The target was a bacterial thioesterase domain-containing protein.

Target sequence: MSETNNLMETLGITFTHLSSGKVEAVMPVTKSVCQPFGILHGGATIALAESVAGQGSLFLCTQDEKPAGTQVSCNHLSAVKEGDTVHATGTILHLGKTTHLWNIDITTSGGRLVSSVRVLNTILK

Starting binder sequence: VSDREAIIINGRAEGEEQRRLAEELRRILEELVASAPPDIDARFYMYVRSDGIISVLLFLRRR

Structure prediction before any mutation:
């Protein structure tokens, strides 16, 4: 166990693909990421999306550049019950010198669209 | 724009074995990064989950 926990570890986020402008990750829908009714919390979904965008931008950045999330917009489109796994697919829409715009689609294991997310990262030097 | 990919390693170990493996893997990756030539972008991110997953993202490419 790490000496320092972070939110990605806490939420159970695992990256499965990372290349220039493309990121894939998964997050199991455990009790700890659900609302009290056993439905995936929309905030946990947003945290997954921001994690995907953050890691994607880090891969595109140099060591001297640091991405910071400055805007997130999300539509939550369907519920997910505890016991499923959600899949996040991040695709770069705009790769600028000072901004990266990511689209992140979050789906169930069966491919149903759960949330559609946009994340704007500002690139700091 | 380069068509580059991160090296991703996901593995599972439990309890004390996970702690030992994560510590040893971190040590190896830190040495790799420290010994990288100046023209190589070498960075890693490691995630160690309480459910036994160890996940590494390794960036290793020419700057």
């Amino acid at each position: 166990m790490s000496e320092t926990n972070n939110l990605m570890e806490t939420l159970g986020i695992t990256f499965t693909h990372l290349s220039s402008g493309k990121v894939e990750a998964v997050m199991p829908v455990t009790k700890s990421v659900c609302q009290p009714f056993g439905i995936l919390h929309g905030g946990a979904t947003i945290a997954l999306a921001e994690s995907v965008a953050g890691q994607g931008s880090l891969f595109l950045c140099t060591q001297d550049e640091k991405p910071a999330g400055t805007q997130v917009s999300c539509n939550h489109l369907s519920a997910v019950k505890e016991g499923d796994t959600v899949h996040a697919t991040g695709t770069i829409l705009h790769l600028g010198k000072t901004t990266h715009l990511w689209n992140i689609d979050i789906t169930t294991s069966g491919g149903r669209l759960v949330s559609s997310v946009r994340v704007l990262n500002t690139i700091l030097k | 724009v380069s068509d580059r990919e991160a090296i991703i390693i996901n593995g599972r170990a439990e309890g004390e074995e996970q702690r030992r493996l994560a510590e040893e893997l971190r040590r190896i990756l830190e040495e790799l990064v420290a010994s990288a030539p100046p023209d190589i972008d070498a960075r890693f991110y490691m995630y160690v989950r309480s459910d036994g997953i160890i996940s590494v993202l390794l960036f290793l490419r020419r700057r």

Nothing was measured in the laboratory: all structures and effects on binding were predicted by a model.

Predicted annotation for Q18L+R43F: affinity-reducing. On the binder's second strand, Arg43 had hydrogen-bonded to the backbone of target Leu58 and Cys61 and rested against target Gln63. Phenylalanine, whose side chain has no hydrogen-bond donor, kept none of these contacts, and a backbone bond between binder Ala6 and target Leu18 also disappeared. Binder position 18, in the helix, made no lasting contact in either form, so Arg43 seemed the likelier source of the loss. The starting design remained the current lead.

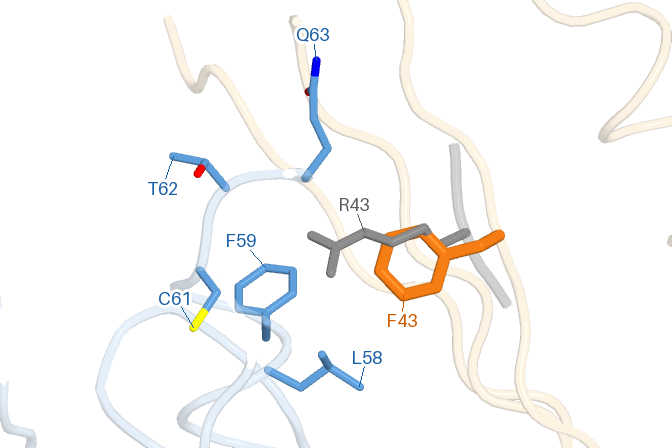
R43F beside target Leu58, Cys61 and Gln63, with the old side chain in gray, the new one in orange and target residues in blue. Only one of the repeated predictions is pictured each time, with dashes for its possible hydrogen bonds; a bond that most other predictions lack is treated as absent in the text.

Computed for S50P+S55Q: tighter binding to the target. Ser55, on the binder's third strand, had only grazed target Thr14 and Phe15. The longer glutamine lay against both and hydrogen-bonded to the Phe15 backbone, while binder Asn10 lost its own bond to that backbone. Binder Pro50 hardly reached the target but may have stiffened its loop, so either substitution could have helped. Both were carried forward.

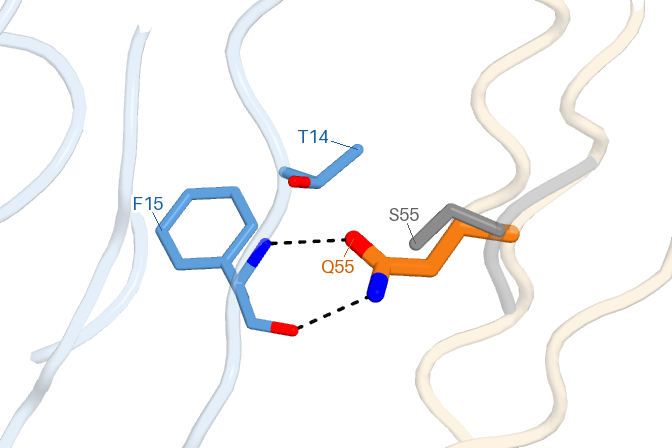
S55Q beside target Thr14 and Phe15.

By the model's reckoning, the I8H+Y45S variant was a far weaker binder than the current lead. Ile8, on the binder's first strand, had lain against target Thr16 and His17, and Tyr45, on its second, against target Leu58. The model could not place this variant reliably, leaving no new contacts to interpret. Losing nonpolar surface on two strands at once was a plausible cause, and the pair was dropped.

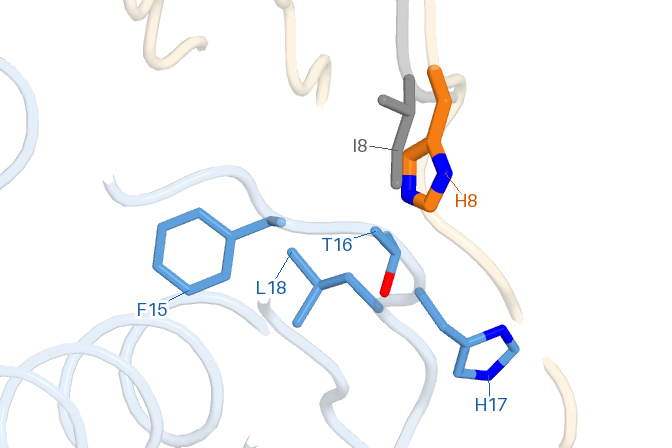
I8H beside target Phe15, Thr16, His17 and Leu18.

As a variant of the current lead, R43Q+M46L was predicted to be a much weaker binder. Glutamine at binder position 43 still touched target Gln63 but made neither of arginine's bonds to the backbone of target Leu58 and Cys61. Binder position 46 only brushed target Glu9, before and after. This suggested that polarity alone was insufficient at position 43, and that arginine's reach or multiple donors mattered, although an effect of Leu46 on the fold could not be excluded.

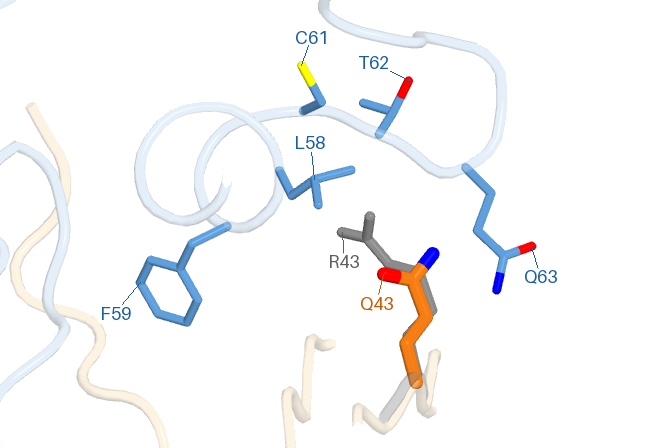
R43Q beside target Leu58, Cys61 and Gln63.

The predicted annotation for F59L+R63V was affinity-reducing. Phe59, on the binder's third strand, had spanned a hydrophobic patch formed by target Leu18, Leu58 and Phe59. The smaller leucine reached only the target's Phe59, which hinted that this patch needed breadth as well as hydrophobicity. Binder Val63 also lost the hydrogen bond that arginine had made to target Gln63, though binder Asp41 gained one to that residue. Neither substitution was kept.

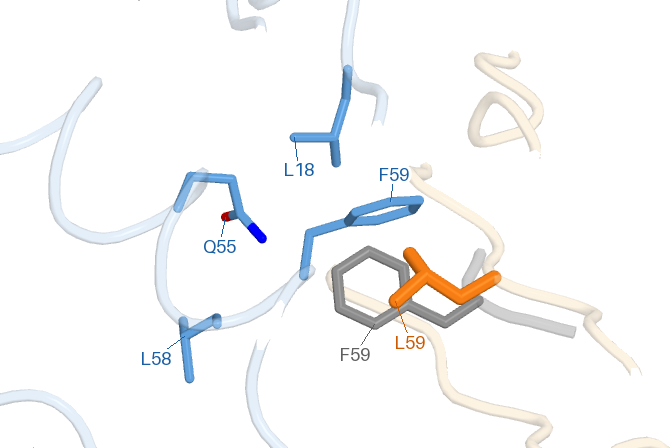
F59L beside target Leu18, Gln55, Leu58 and Phe59.

Computed for D41E+R49F: tighter binding than the current lead. Both sites lay on the binder's second strand. Asp41 had scarcely reached target Gln63, whereas glutamate, one methylene longer, rested against it and hydrogen-bonded to its backbone. Phe49 gave up arginine's bond to the backbone of target Gly12 but covered more surface, adding target Glu9 and Ile13 to Gly12 and Thr14. Better reach, broader packing or both could have explained the gain, and this variant became the current lead.

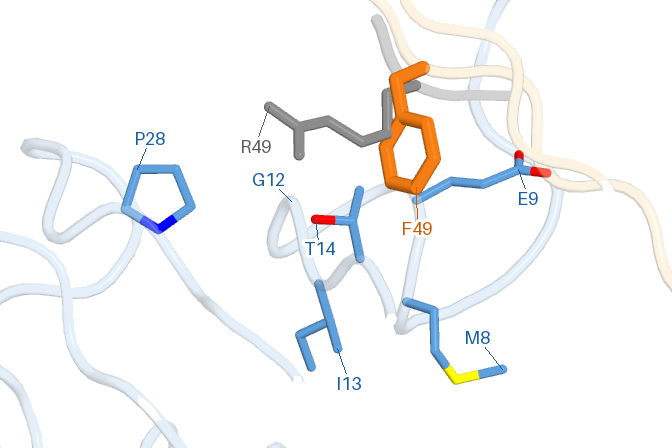
R49F beside target Glu9, Gly12, Ile13 and Thr14.

By the model's reckoning, E5N+Y47A bound far more weakly than the current lead. Tyr47, on the binder's second strand, had sat against target Asn6, Met8 and Glu9 and hydrogen-bonded to target Gln55. Alanine, with neither ring nor hydroxyl, retained only the Glu9 contact. On the binder's first strand, Asn5 still touched target Ser19 but lost His17. Removing the tyrosine was the larger change and probably the costlier one.

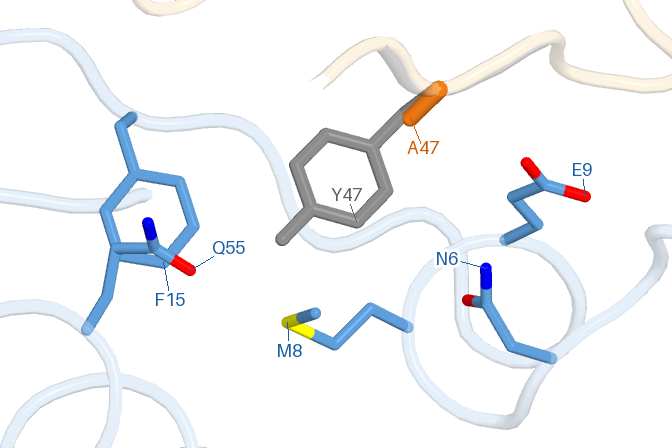
Y47A beside target Asn6, Met8, Glu9 and Gln55.

As a variant of the current lead, E41Q+R43Y was expected to be a weaker binder. Both new side chains still touched target Gln63, but binder Gln41 lost the bond to its backbone. Binder Tyr43 bonded to the backbone of target Leu58 without the second bond to Cys61, and binder Phe59 lost contact with target Leu58. A single hydroxyl apparently could not bridge the end of the target helix and the following loop as arginine had.

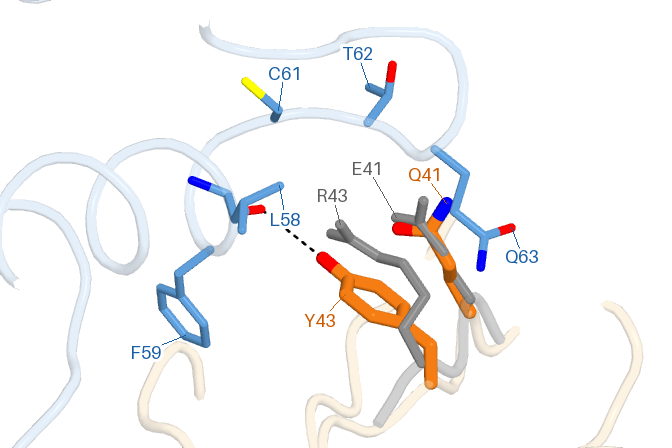
E41Q+R43Y beside target Leu58, Cys61 and Gln63.

Predicted annotation for E5F+R61H: roughly affinity-neutral. Binder Phe5 lost glutamate's contacts with target His17 and Ser19 and only skimmed target Phe59. On the binder's third strand, Arg61 had bonded to the backbone of target Phe59 and Cys61; histidine kept the first bond and also leaned against that phenylalanine. Elsewhere, binder Arg4 gained a bond to the backbone of target Leu60 as binder Ala6 lost its bond to target Leu18. Gains and losses may have cancelled, and the current lead was retained.

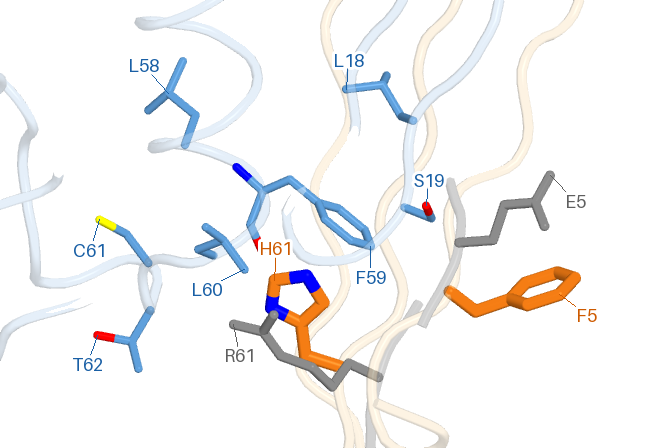
E5F+R61H beside target Leu18, Ser19, Phe59 and Cys61.

Weaker binding to the target was computed for I8M+Q55H. Binder Met8 kept isoleucine's contacts with target Phe15, Thr16 and His17 and added Leu18. Binder His55 reproduced glutamine's contacts with target Thr14 and Phe15, including the backbone hydrogen bond. The contacts therefore did not explain the decline, and touching more of the target was no guarantee of a better prediction.

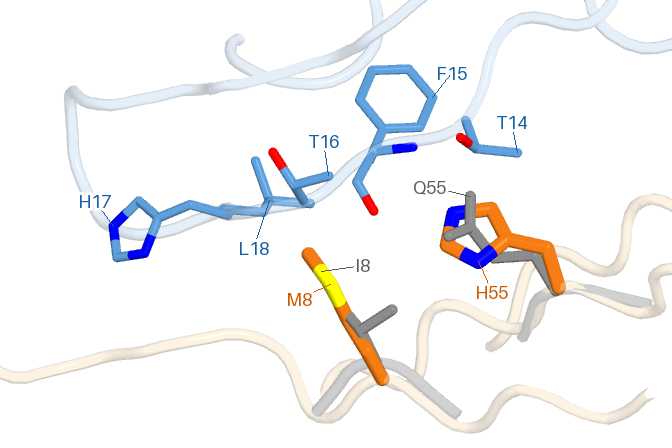
I8M+Q55H beside the target stretch from Thr14 to Leu18.

The model reckoned I8T+V48F a far weaker binder than the current lead. Binder Ile8 had lain along target Phe15, Thr16 and His17, but threonine held no stable contact there. Although branched like isoleucine, threonine is smaller and more polar, and probably offered this target strand too little packing surface. Binder position 48 kept its backbone bond to target Glu9, though the bulky phenylalanine may have carried a separate cost.

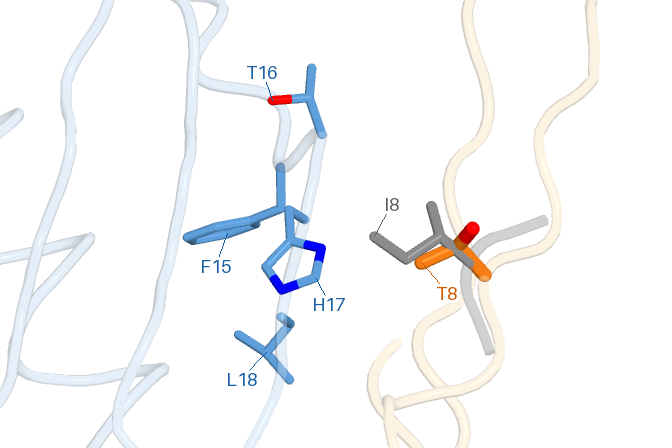
I8T beside target Phe15, Thr16 and His17.

As a variant of the current lead, I8L+F59R was modelled as a much weaker binder. Binder Arg59 formed hydrogen bonds to the backbone of target Phe59 and Cys61 and still touched the former, but it left target Leu18 and Leu58. Binder Leu8 kept only target Thr16, despite being an isomer of isoleucine, and binder Glu41 and Arg43 both lost hold of target Gln63. The new polar bonds apparently could not repay these losses.

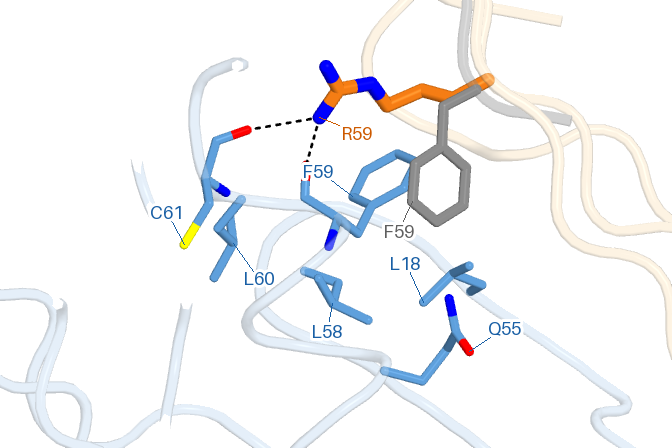
F59R beside target Leu18, Leu58, Phe59 and Cys61.

Predicted annotation for G11A+L29M: affinity-enhancing. Neither binder position 11, on the first strand, nor 29, in the helix, made a lasting target contact before or after. Elsewhere, binder Arg4 gained a bond to the backbone of target Leu60, binder Ile8 reached target Leu18, and binder Phe59 reached target Gln55. Binder Glu5 lost its contacts, and Ala6 its backbone bond. The benefit was presumably indirect, perhaps from a less flexible strand or altered internal packing. Both substitutions were carried forward.

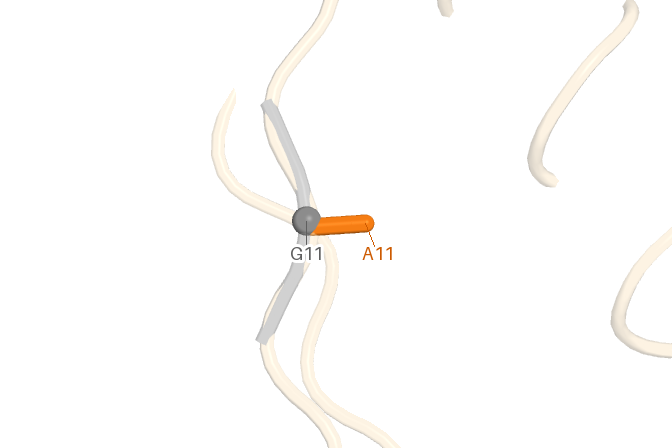
G11A on the binder, with no target residue near enough to be drawn.

Computed for E23A+D51S: essentially unaltered binding to the target. Binder Glu23, in the helix, and Asp51, in a loop, had no stable target contacts, and their replacements gained none. Removing these two negative charges together seemed to matter little, and the current lead stayed as it was.

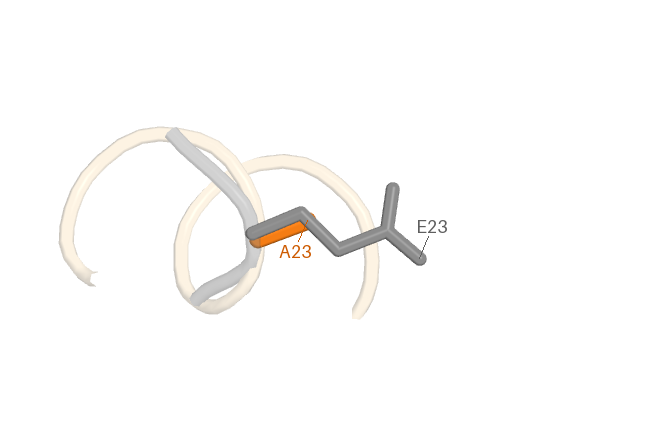
E23A on the binder, with no target residue near enough to be drawn.

By the model's reckoning, the R4V+Y47H variant was a weaker binder than the current lead. Binder His47 stayed against target Met8 and Glu9 and hydrogen-bonded to Asn6, but it lacked tyrosine's bond to target Gln55. On the binder's first strand, Val4 still touched target Phe59 but lost the bond to the Leu60 backbone, which binder Arg61 took up. That compensation pointed tentatively to the shorter ring at position 47 as the problem.

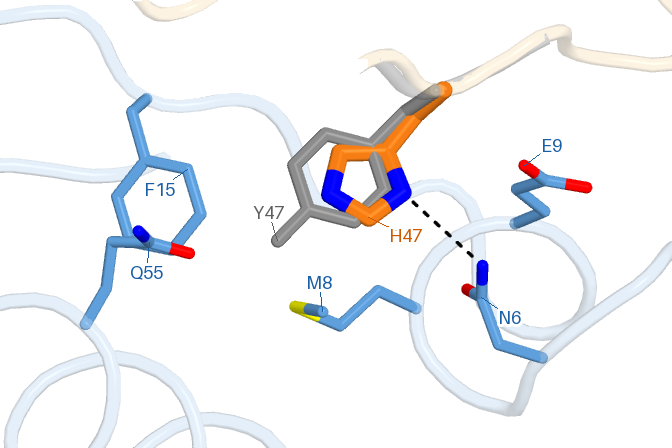
Y47H beside target Asn6, Met8, Glu9 and Gln55.

As a variant of the current lead, Y47F+Q55S was predicted to bind far more weakly. Binder Phe47 preserved the ring's contacts but, lacking a hydroxyl, made no bond to target Gln55. Returning the binder's own position 55 to serine removed its contacts with target Thr14 and Phe15, including the backbone bond. Contacts along the binder's first strand also rearranged. The result fitted a role for both lost hydrogen bonds without separating their contributions.

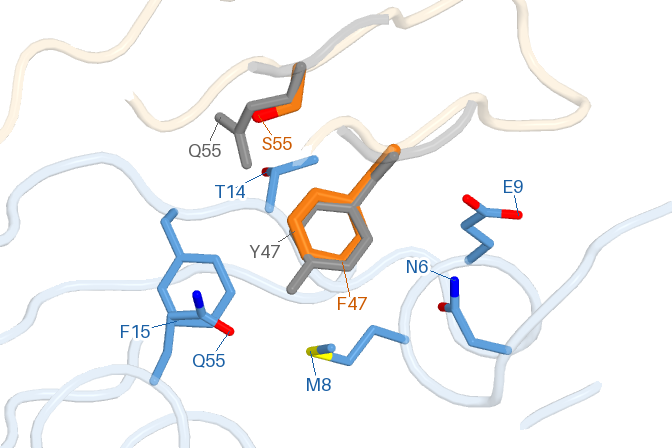
Y47F+Q55S beside target Met8, Glu9, Thr14, Phe15 and Gln55.

The best design overall carried G11A+L29M+D41E+R49F+S50P+S55Q. It was predicted to bind far better than the starting design, and its interface was modelled with confidence.

Final binder sequence: VSDREAIIINARAEGEEQRRLAEELRRIMEELVASAPPDIEARFYMYVFPDGIIQVLLFLRRR

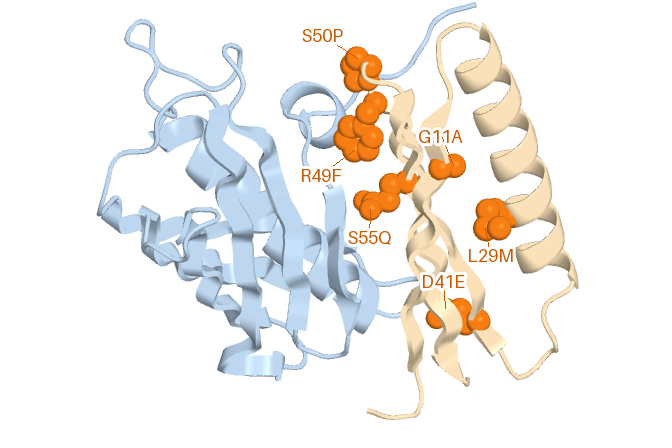
The whole final complex, with the target in pale blue, the binder in pale orange and side chains that differ from the start as orange spheres.

Overall, the predictions favored a binder whose strands presented broad, well-fitted nonpolar side chains. These were binder Phe59 over target Leu18, Leu58 and Phe59, binder Ile8 along target Thr16 to Leu18, and binder Phe49 across target Glu9 and Gly12 to Thr14. Binder Ala6, Tyr45 and Leu57 added further packing. Around this surface, the model favored polar side chains long enough to reach a partner: binder Arg43 to the backbone of target Leu58 and Cys61, binder Glu41 to that of target Gln63, and binder Gln55 to that of target Phe15. Binder Tyr47 did both jobs, lying against target Asn6, Met8 and Glu9 while bonding to target Gln55.

The predictions disfavored variants that shrank or charged binder Phe59, replaced Arg43 or Ile8 even with similar residues, or took the ring or hydroxyl from Tyr47. They favored keeping binder Ala11, Met29 and Pro50, possibly as support for the fold. Because the substitutions came in pairs, each preference for a single position remained an inference, best supported at binder positions 8, 43, 47 and 59, where different replacements all accompanied weaker predicted binding.